# Tuning a nanobody against AtoC

The nanobody covered a surface of AtoC, an acetoacetate metabolism regulatory protein from Euryarchaeota, where a helix bearing leucines and charged residues lies beside a loop and the start of another helix. All structures and binding effects here were computed, and only experiments could confirm them.

Target sequence: MLKLLVVEDEVELLELYDLILSKDYIVFTTESGREAIEIFDRENPEVLIVDIRLPDVSGVEVTKHAKSKNPNVAVIGVSAYRERFKEALDAGAATVIQKPFLVKQIHKVIQDVLQNKQ

Starting nanobody: EVQLVESGGGLVQPGGSLTLSCAASGFTFRSIVTAWYRQAPGKKRELVAGINEDGYTKYDDSVKGRFTISRDNAKNSVYLQMNSLRAEDTAVYYCARNLDYRFYPDPWVWGQGTLVTVSS

Here is the predicted structure of the unmutated complex.
Amino acid sequence: MLKLLVVEDEVELLELYDLILSKDYIVFTTESGREAIEIFDRENPEVLIVDIRLPDVSGVEVTKHAKSKNPNVAVIGVSAYRERFKEALDAGAATVIQKPFLVKQIHKVIQDVLQNKQ
Amino acid sequence: EVQLVESGGGLVQPGGSLTLSCAASGFTFRSIVTAWYRQAPGKKRELVAGINEDGYTKYDDSVKGRFTISRDNAKNSVYLQMNSLRAEDTAVYYCARNLDYRFYPDPWVWGQGTLVTVSS
Repeated sequence: MLKLLVVEDEVELLELYDLILSKDYIVFTTESGREAIEIFDRENPEVLIVDIRLPDVSGVEVTKHAKSKNPNVAVIGVSAYRERFKEALDAGAATVIQKPFLVKQIHKVIQDVLQNKQ
Repeated sequence: EVQLVESGGGLVQPGGSLTLSCAASGFTFRSIVTAWYRQAPGKKRELVAGINEDGYTKYDDSVKGRFTISRDNAKNSVYLQMNSLRAEDTAVYYCARNLDYRFYPDPWVWGQGTLVTVSS
């Protein structure tokens, strides 16, 4: 199964991600951008789902790190704020999803970015 | 209006068992992510067990092997079977549902809770 890292500072959201994705993927979760970098370097996930706004290390910085270590990683940015979309895409995100969104959307986006290997 | 009502809580000795039930009105649990959370005094609510739309289940490590979540679509109900109960399991247990699979501002709609006390 493919490895997927989810970075989100709201624990209840991480628990929901884990519940909906762990059937199909090996899911790692963290609340922290700093820990996300450590997990990424250790586990080398094929997909990274990262909230752009994090309290410590921003999702933009996590994205830049991930792409520098593995240019083939598929990064999905998540933001409540449209003005943050360009930053994430410029950092190497394959796409950005605006909060709020549906479970069907996250499943489809993961499949699309894996198929396109962006 | 959507309502979730928990039942089955009570006082039980360590090593005992309880079955919690969650009845729903205004919707069907089928194809909807549902979970049990618990909150001990002075602590944050924490996930105990979840069941996703496909019937895939997940458990917190502290309850794995002792608790089982299940869904009965015919009765529009979700259950938590709790075995080998410990004092640390003492909490108010909440049934929760993710109506829209939404992640903001709040992913869960909560029931009123049912108290489980594990004490000698």

Numbering runs sequentially along each chain, without an antibody scheme. Residues belong to the nanobody unless labelled as target or AtoC residues.

## Step 1: V33P, Y101T, F103D

With V33P, Y101T and F103D, the modelled interface improved. In CDR1, proline kept valine's contact with target L16 and traded target L19 for I20. In CDR3, T101 lost tyrosine's faint contacts and D103 gave up phenylalanine's hydrophobic patch, only grazing target P100, while D100 gained target L102. No single swap could be credited, and all three were carried forward.

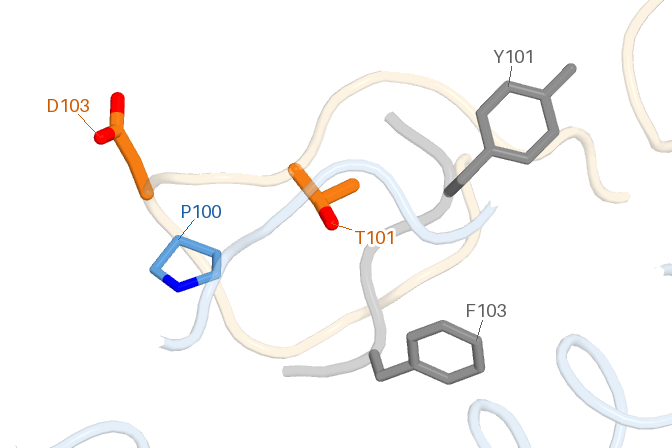
F103D and Y101T are overlaid near target P100, with old side chains gray, new ones orange and target residues blue. These views use one predicted model apiece and draw its polar contacts as dashes; only those that persist from model to model count as bonds in the text.

## Step 2: Y104L, D106Y, P107I

The CDR3 swaps Y104L, D106Y and P107I were together expected to hurt, and were dropped. Y106 gained packing against target L13, K99, P100 and F101, but I107 lost proline's contacts with target E12 and L13, and L104 made no lasting contact. New aromatic packing evidently did not guarantee a better design.

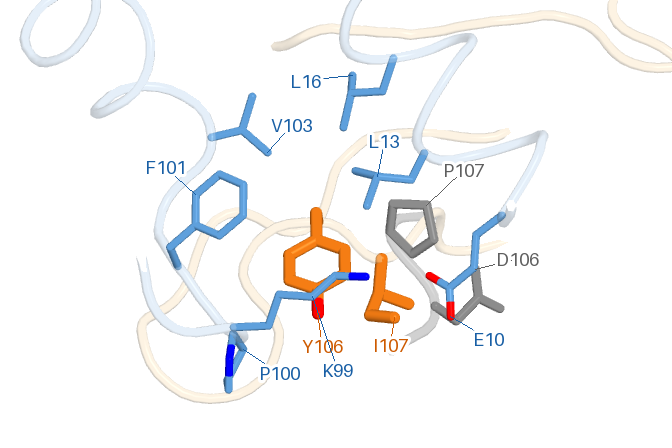
D106Y and P107I are overlaid beside target L13, K99, P100 and F101.

## Step 3: D54N

D54N made the modelled interaction much weaker. This CDR2 aspartate had formed a salt bridge with target K23, which asparagine only brushed. The two side chains are nearly the same size, so the missing negative charge was the likely cause, and D54 stayed.

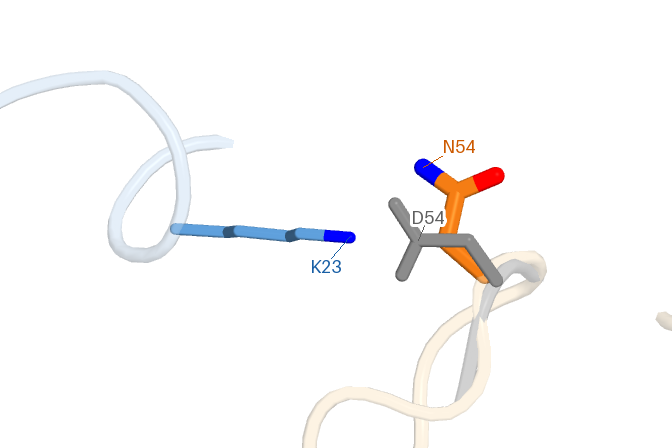
D54N is shown with target K23.

## Step 4: R30D, W108I

The variant with R30D and W108I was expected to be a much weaker binder and was set aside. It could not be placed reliably on AtoC. R30 in CDR1 had sat near the like-charged target K104, while W108 in CDR3 had lain against target E12 and L16 and hydrogen-bonded to the backbone of that glutamate. Isoleucine's side chain cannot donate such a bond, which may have contributed.

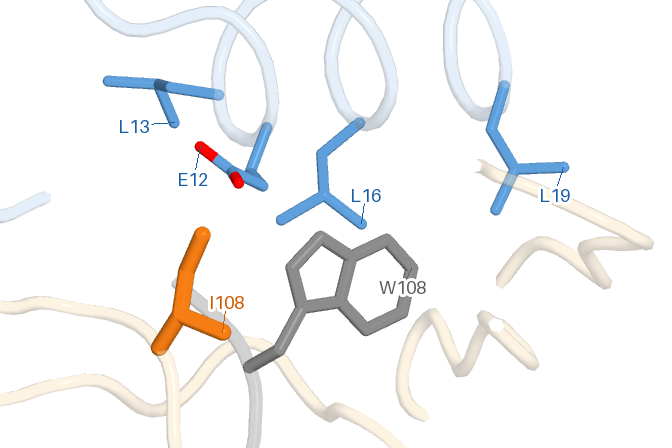
W108I appears among target E12, L13, L16 and L19.

## Step 5: N98I

The modelled interface deteriorated with N98I, which was not kept. Both side chains touched target L16, but elsewhere in CDR3, D100 lost target L102 and P107 lost target L13. Isoleucine branches close to the backbone and may have nudged the loop out of position.

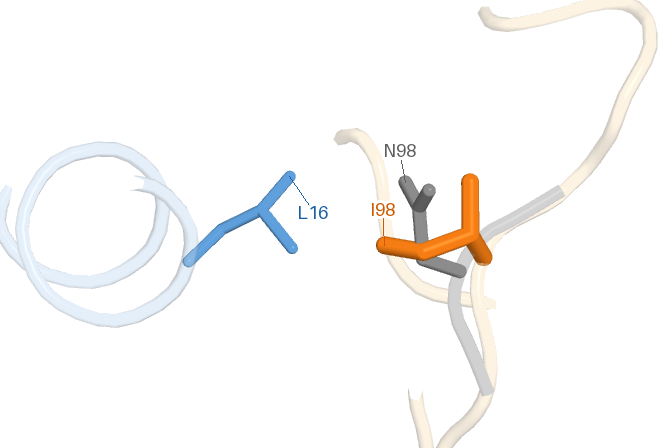
N98I is shown beside target L16.

## Step 6: I51L, E53R, Y56Q

Combining I51L, E53R and Y56Q in CDR2 was expected to hurt badly, and the set was discarded. No dependable bound arrangement emerged. I51 had only grazed target L19, but Y56Q removed a ring resting on target S22 and K23, and E53R put a positive charge near target K104. Either could have mattered.

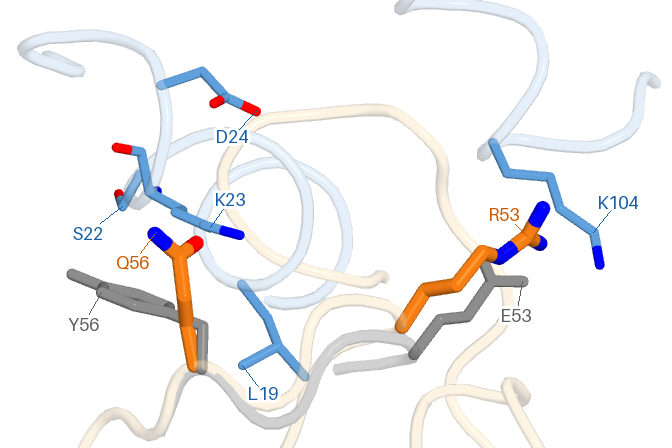
E53R and Y56Q are laid onto the earlier pose near target S22, K23 and K104.

## Step 7: S31D, N98H, L99P

After S31D, N98H and L99P, the modelled interaction got much weaker, so the trio was dropped. The nanobody shifted on AtoC: H98 reached target E12 and E15 as well as L16, while D31 and P99 made only glancing contacts. Framework Y37 lost its packing on target E12 and E15, and R45 its salt bridge to target E12, losses that probably outweighed the gains.

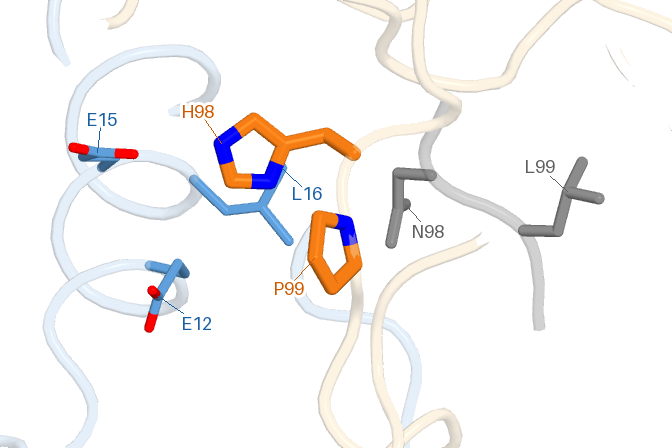
N98H and L99P are drawn with target E12, E15 and L16.

## Step 8: N98H

On its own, N98H was expected to help, and it joined the best design so far. Histidine rested on target L16 just as asparagine had, so the contacts did not explain the gain, though a flat, polar ring may fit more snugly. The setback in step 7 thus seemed to depend on the accompanying swaps.

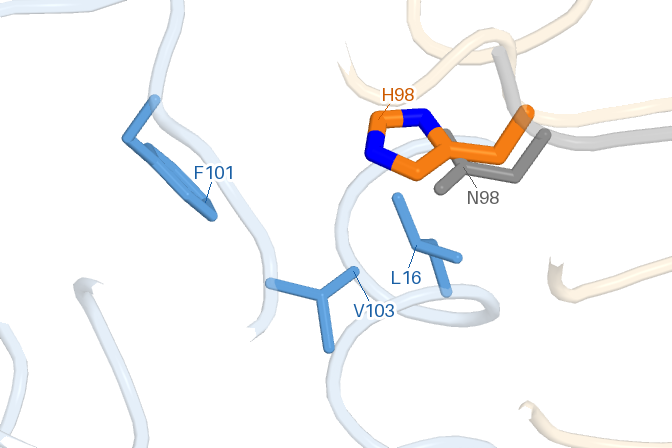
N98H is shown near target L16, F101 and V103.

## Step 9: K58Y, W108I

Pairing K58Y with W108I made the modelled interface deteriorate sharply, and neither was kept. The complex could not be modelled with confidence. K58 in CDR2 had formed a salt bridge to target D18 and a hydrogen bond to target S22. Tyrosine lacks that charge, but W108 was lost too, so the cost could not be divided between them.

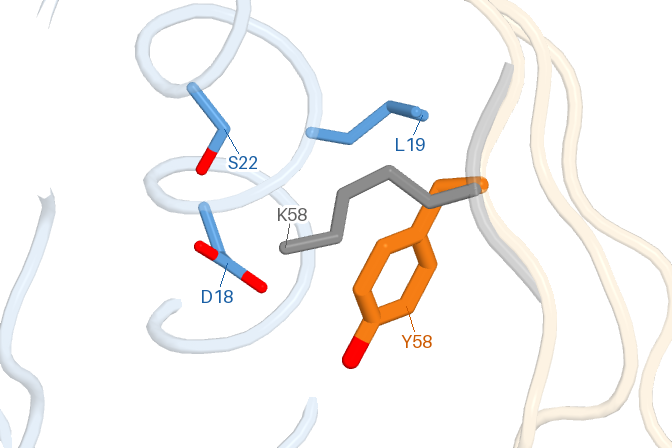
K58Y is laid onto the earlier pose beside target D18, L19 and S22.

## Step 10: R102L

R102L was expected to give a much weaker binder and was rejected. This CDR3 arginine had stretched along target P100 and L102 and hydrogen-bonded to target Q105; with leucine, no convincing placement remained. The position appeared to need reach and a polar tip as well as hydrophobic surface.

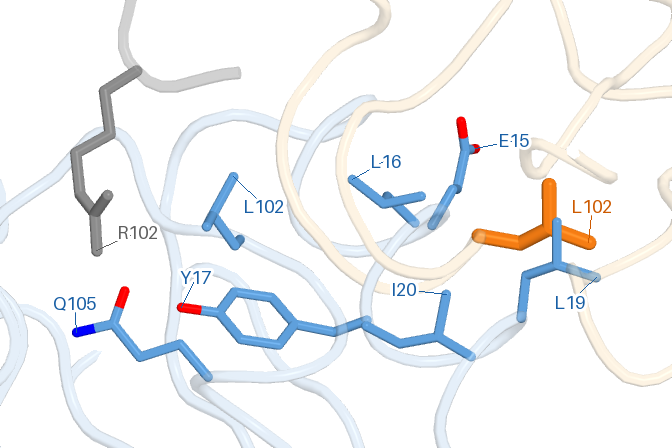
R102L is laid onto the earlier pose with target residues including L102 and Q105.

## Step 11: T34A, K58N

The modelled interaction got far weaker with T34A and K58N, and both were discarded. The bound position became uncertain. T34 in CDR1 had only skimmed target L19, whereas K58 had engaged target D18, L19 and S22. Short, neutral asparagine could not replace the salt bridge, a plausible cause, although T34A was not tested separately.

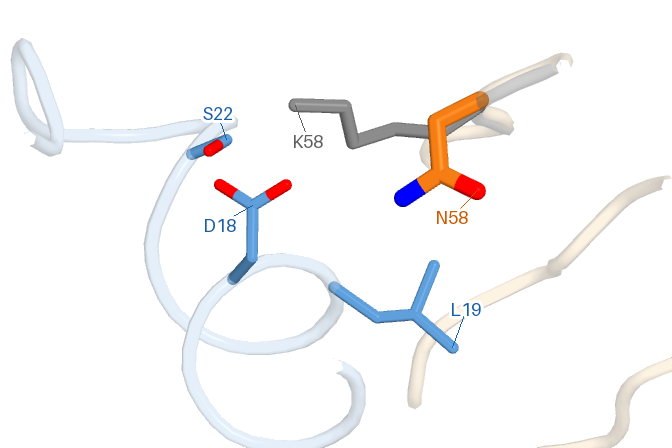
K58N is superimposed on the earlier pose with target D18, L19 and S22.

## Step 12: P105G

P105G was expected to hurt greatly, so proline stayed. It had hardly touched target P100, yet with glycine, D100 lost its packing and backbone hydrogen bond at target V103, and R102 left target L102. Proline restricts the backbone while glycine frees it, so P105 probably held CDR3 in shape for its neighbours.

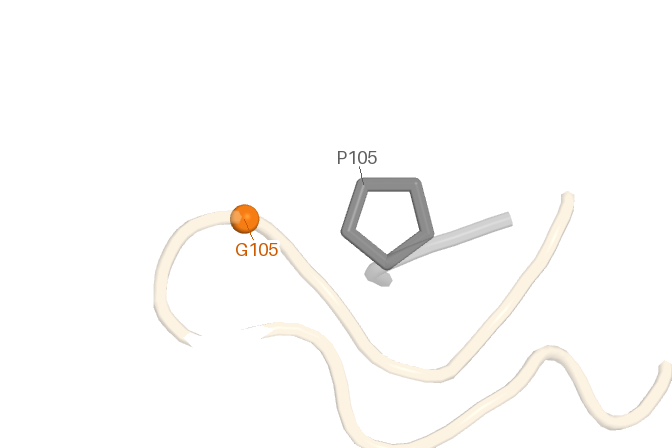
P105G is shown in overlay, with no target residue close enough to draw.

## Step 13: N52M, Y56N

With N52M and Y56N, the modelled interface deteriorated severely, and the pair was dropped. The variant found no reliable position on AtoC. Methionine could not reproduce N52's hydrogen bond to the backbone of target L19, and asparagine offered less surface than Y56 to target S22 and K23. Either CDR2 change may have been responsible.

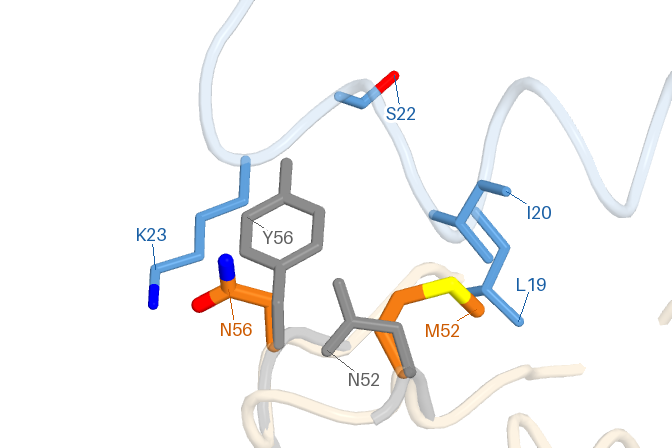
N52M and Y56N are laid onto the earlier pose near target L19, I20, S22 and K23.

## Step 14: D100S, R102Y

D100S and R102Y together left the modelled interaction much weaker and were not adopted. S100 lost aspartate's hydrogen bond to the backbone of target V103, and Y102 lost arginine's to target Q105. Both new side chains merely brushed AtoC, and a fresh contact between Y104 and target K99 apparently could not compensate.

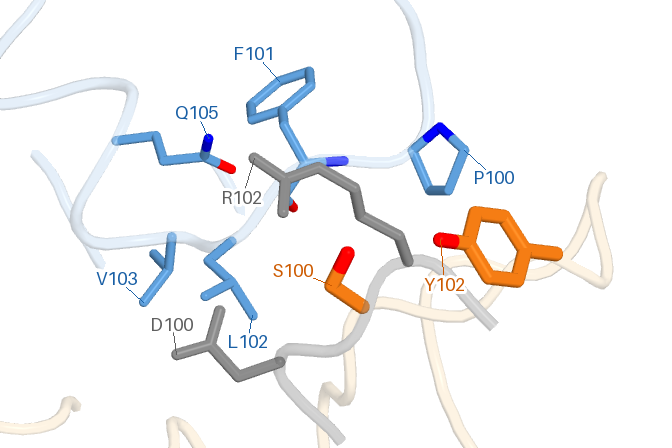
D100S and R102Y appear with target P100, L102, V103 and Q105.

## Step 15: F29D, L99P

The variant carrying F29D and L99P was expected to be a stronger binder and became the best design so far. Neither position held a steady contact with AtoC before or after, so direct contacts offered no explanation. Proline may have stiffened CDR3, or aspartate may have altered the shape or charge of CDR1.

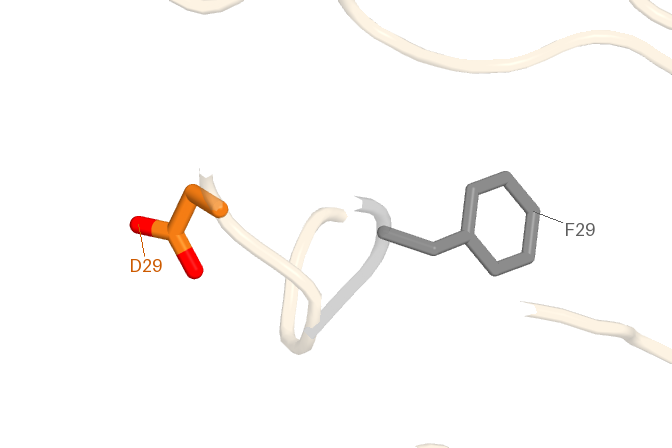
F29D is shown in overlay, with no target residue near enough to appear.

## Step 16: E53V, Y56Q, P107H

E53V, Y56Q and P107H were jointly expected to hurt considerably, and none was retained. No trustworthy complex resulted. E53 had hydrogen-bonded to target H107, Y56 had covered target S22 and K23, and P107 had nestled against target E10, E12 and L13. Disturbing separate parts of the interface at once left the cause unresolved.

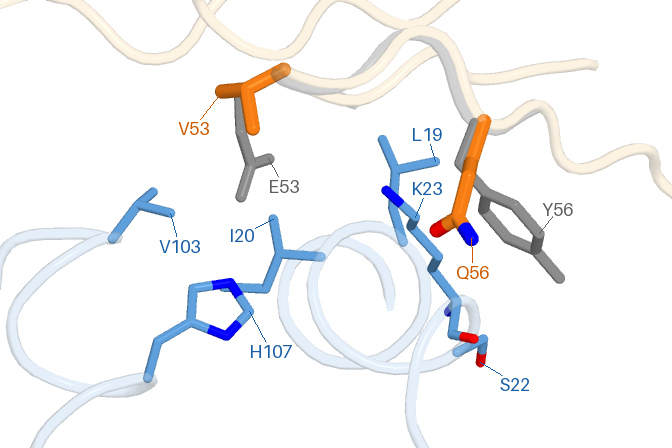
Y56Q and E53V are laid onto the earlier pose near target S22, K23, V103 and H107.

## Step 17: N52D, D106N

The modelled interaction became much weaker with N52D and D106N, so both were dropped. The nanobody's placement was unreliable. D106N removed a negative charge near target E10, which in principle eases repulsion. However, aspartate cannot donate the hydrogen bond that N52 made to the backbone of target L19, and its charge may have been unwelcome there.

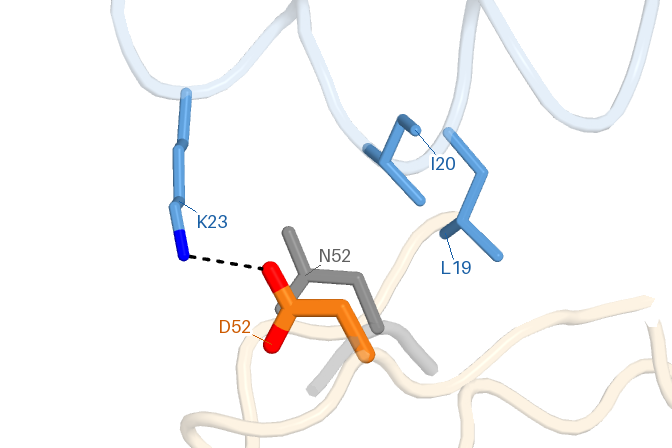
N52D is drawn with target L19, I20 and K23.

## Step 18: N52S

N52S left the modelled interface about as good as before and was not carried forward. Serine kept the packing on target L19 but lost the backbone hydrogen bond. That bond therefore seemed dispensable, and its loss alone was unlikely to explain steps 13 and 17.

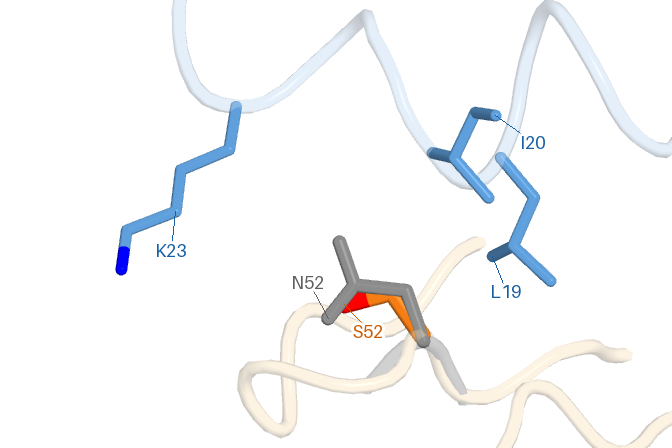
N52S is shown beside target L19, I20 and K23.

## Step 19: Y56W

Y56W was expected to make little difference, and tyrosine stayed. Tryptophan still covered target S22 and K23 and also reached target L19, but K58 lost its own contact with that leucine. The larger ring seemed simply to redistribute the packing.

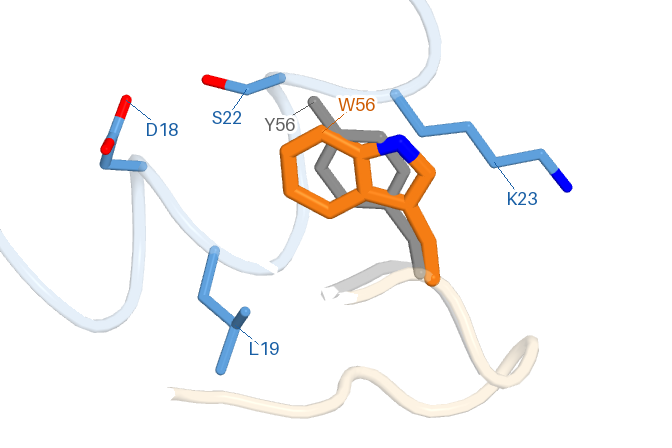
Y56W appears with target D18, L19, S22 and K23.

## The final design and what AtoC wants

The best design overall came from step 15 and carried F29D, V33P, N98H, L99P, Y101T and F103D. It was expected to be a much stronger binder than the start, and its interface was predicted with confidence.

Final nanobody: EVQLVESGGGLVQPGGSLTLSCAASGFTDRSIPTAWYRQAPGKKRELVAGINEDGYTKYDDSVKGRFTISRDNAKNSVYLQMNSLRAEDTAVYYCARHPDTRDYPDPWVWGQGTLVTVSS

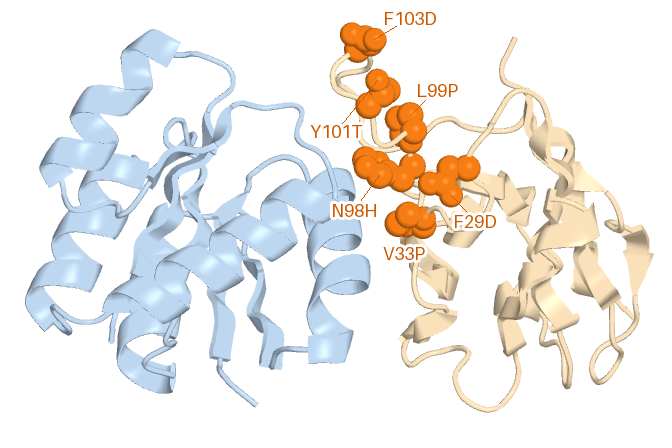
The final complex is shown with AtoC pale blue, the nanobody pale orange and side chains that differ from the start as orange spheres.

Along AtoC's leucine-bearing helix, the predictions favored rings over the hydrophobic centre and complementary charges around it. P33, H98 and W108 covered target L16, and P107 met target L13. D54 paired with target K23, K58 with target D18 and R45 with target E12, while framework Y37 hydrogen-bonded to target E15. Position 52 accepted small, neutral polar side chains, and position 56 either tyrosine or tryptophan.

At the neighbouring loop and helix, the predictions favored polar side chains that both packed and hydrogen-bonded: R102 to target Q105, D100 to the backbone of target V103 and E53 to target H107. P105 appeared to support this region indirectly.

Single swaps argued against neutralizing D54, replacing R102 with leucine, loosening P105 to glycine or placing isoleucine at 98. The predictions also favored keeping K58, W108, P107 and an aromatic residue at 56, though their loss was tested only in combination with other swaps.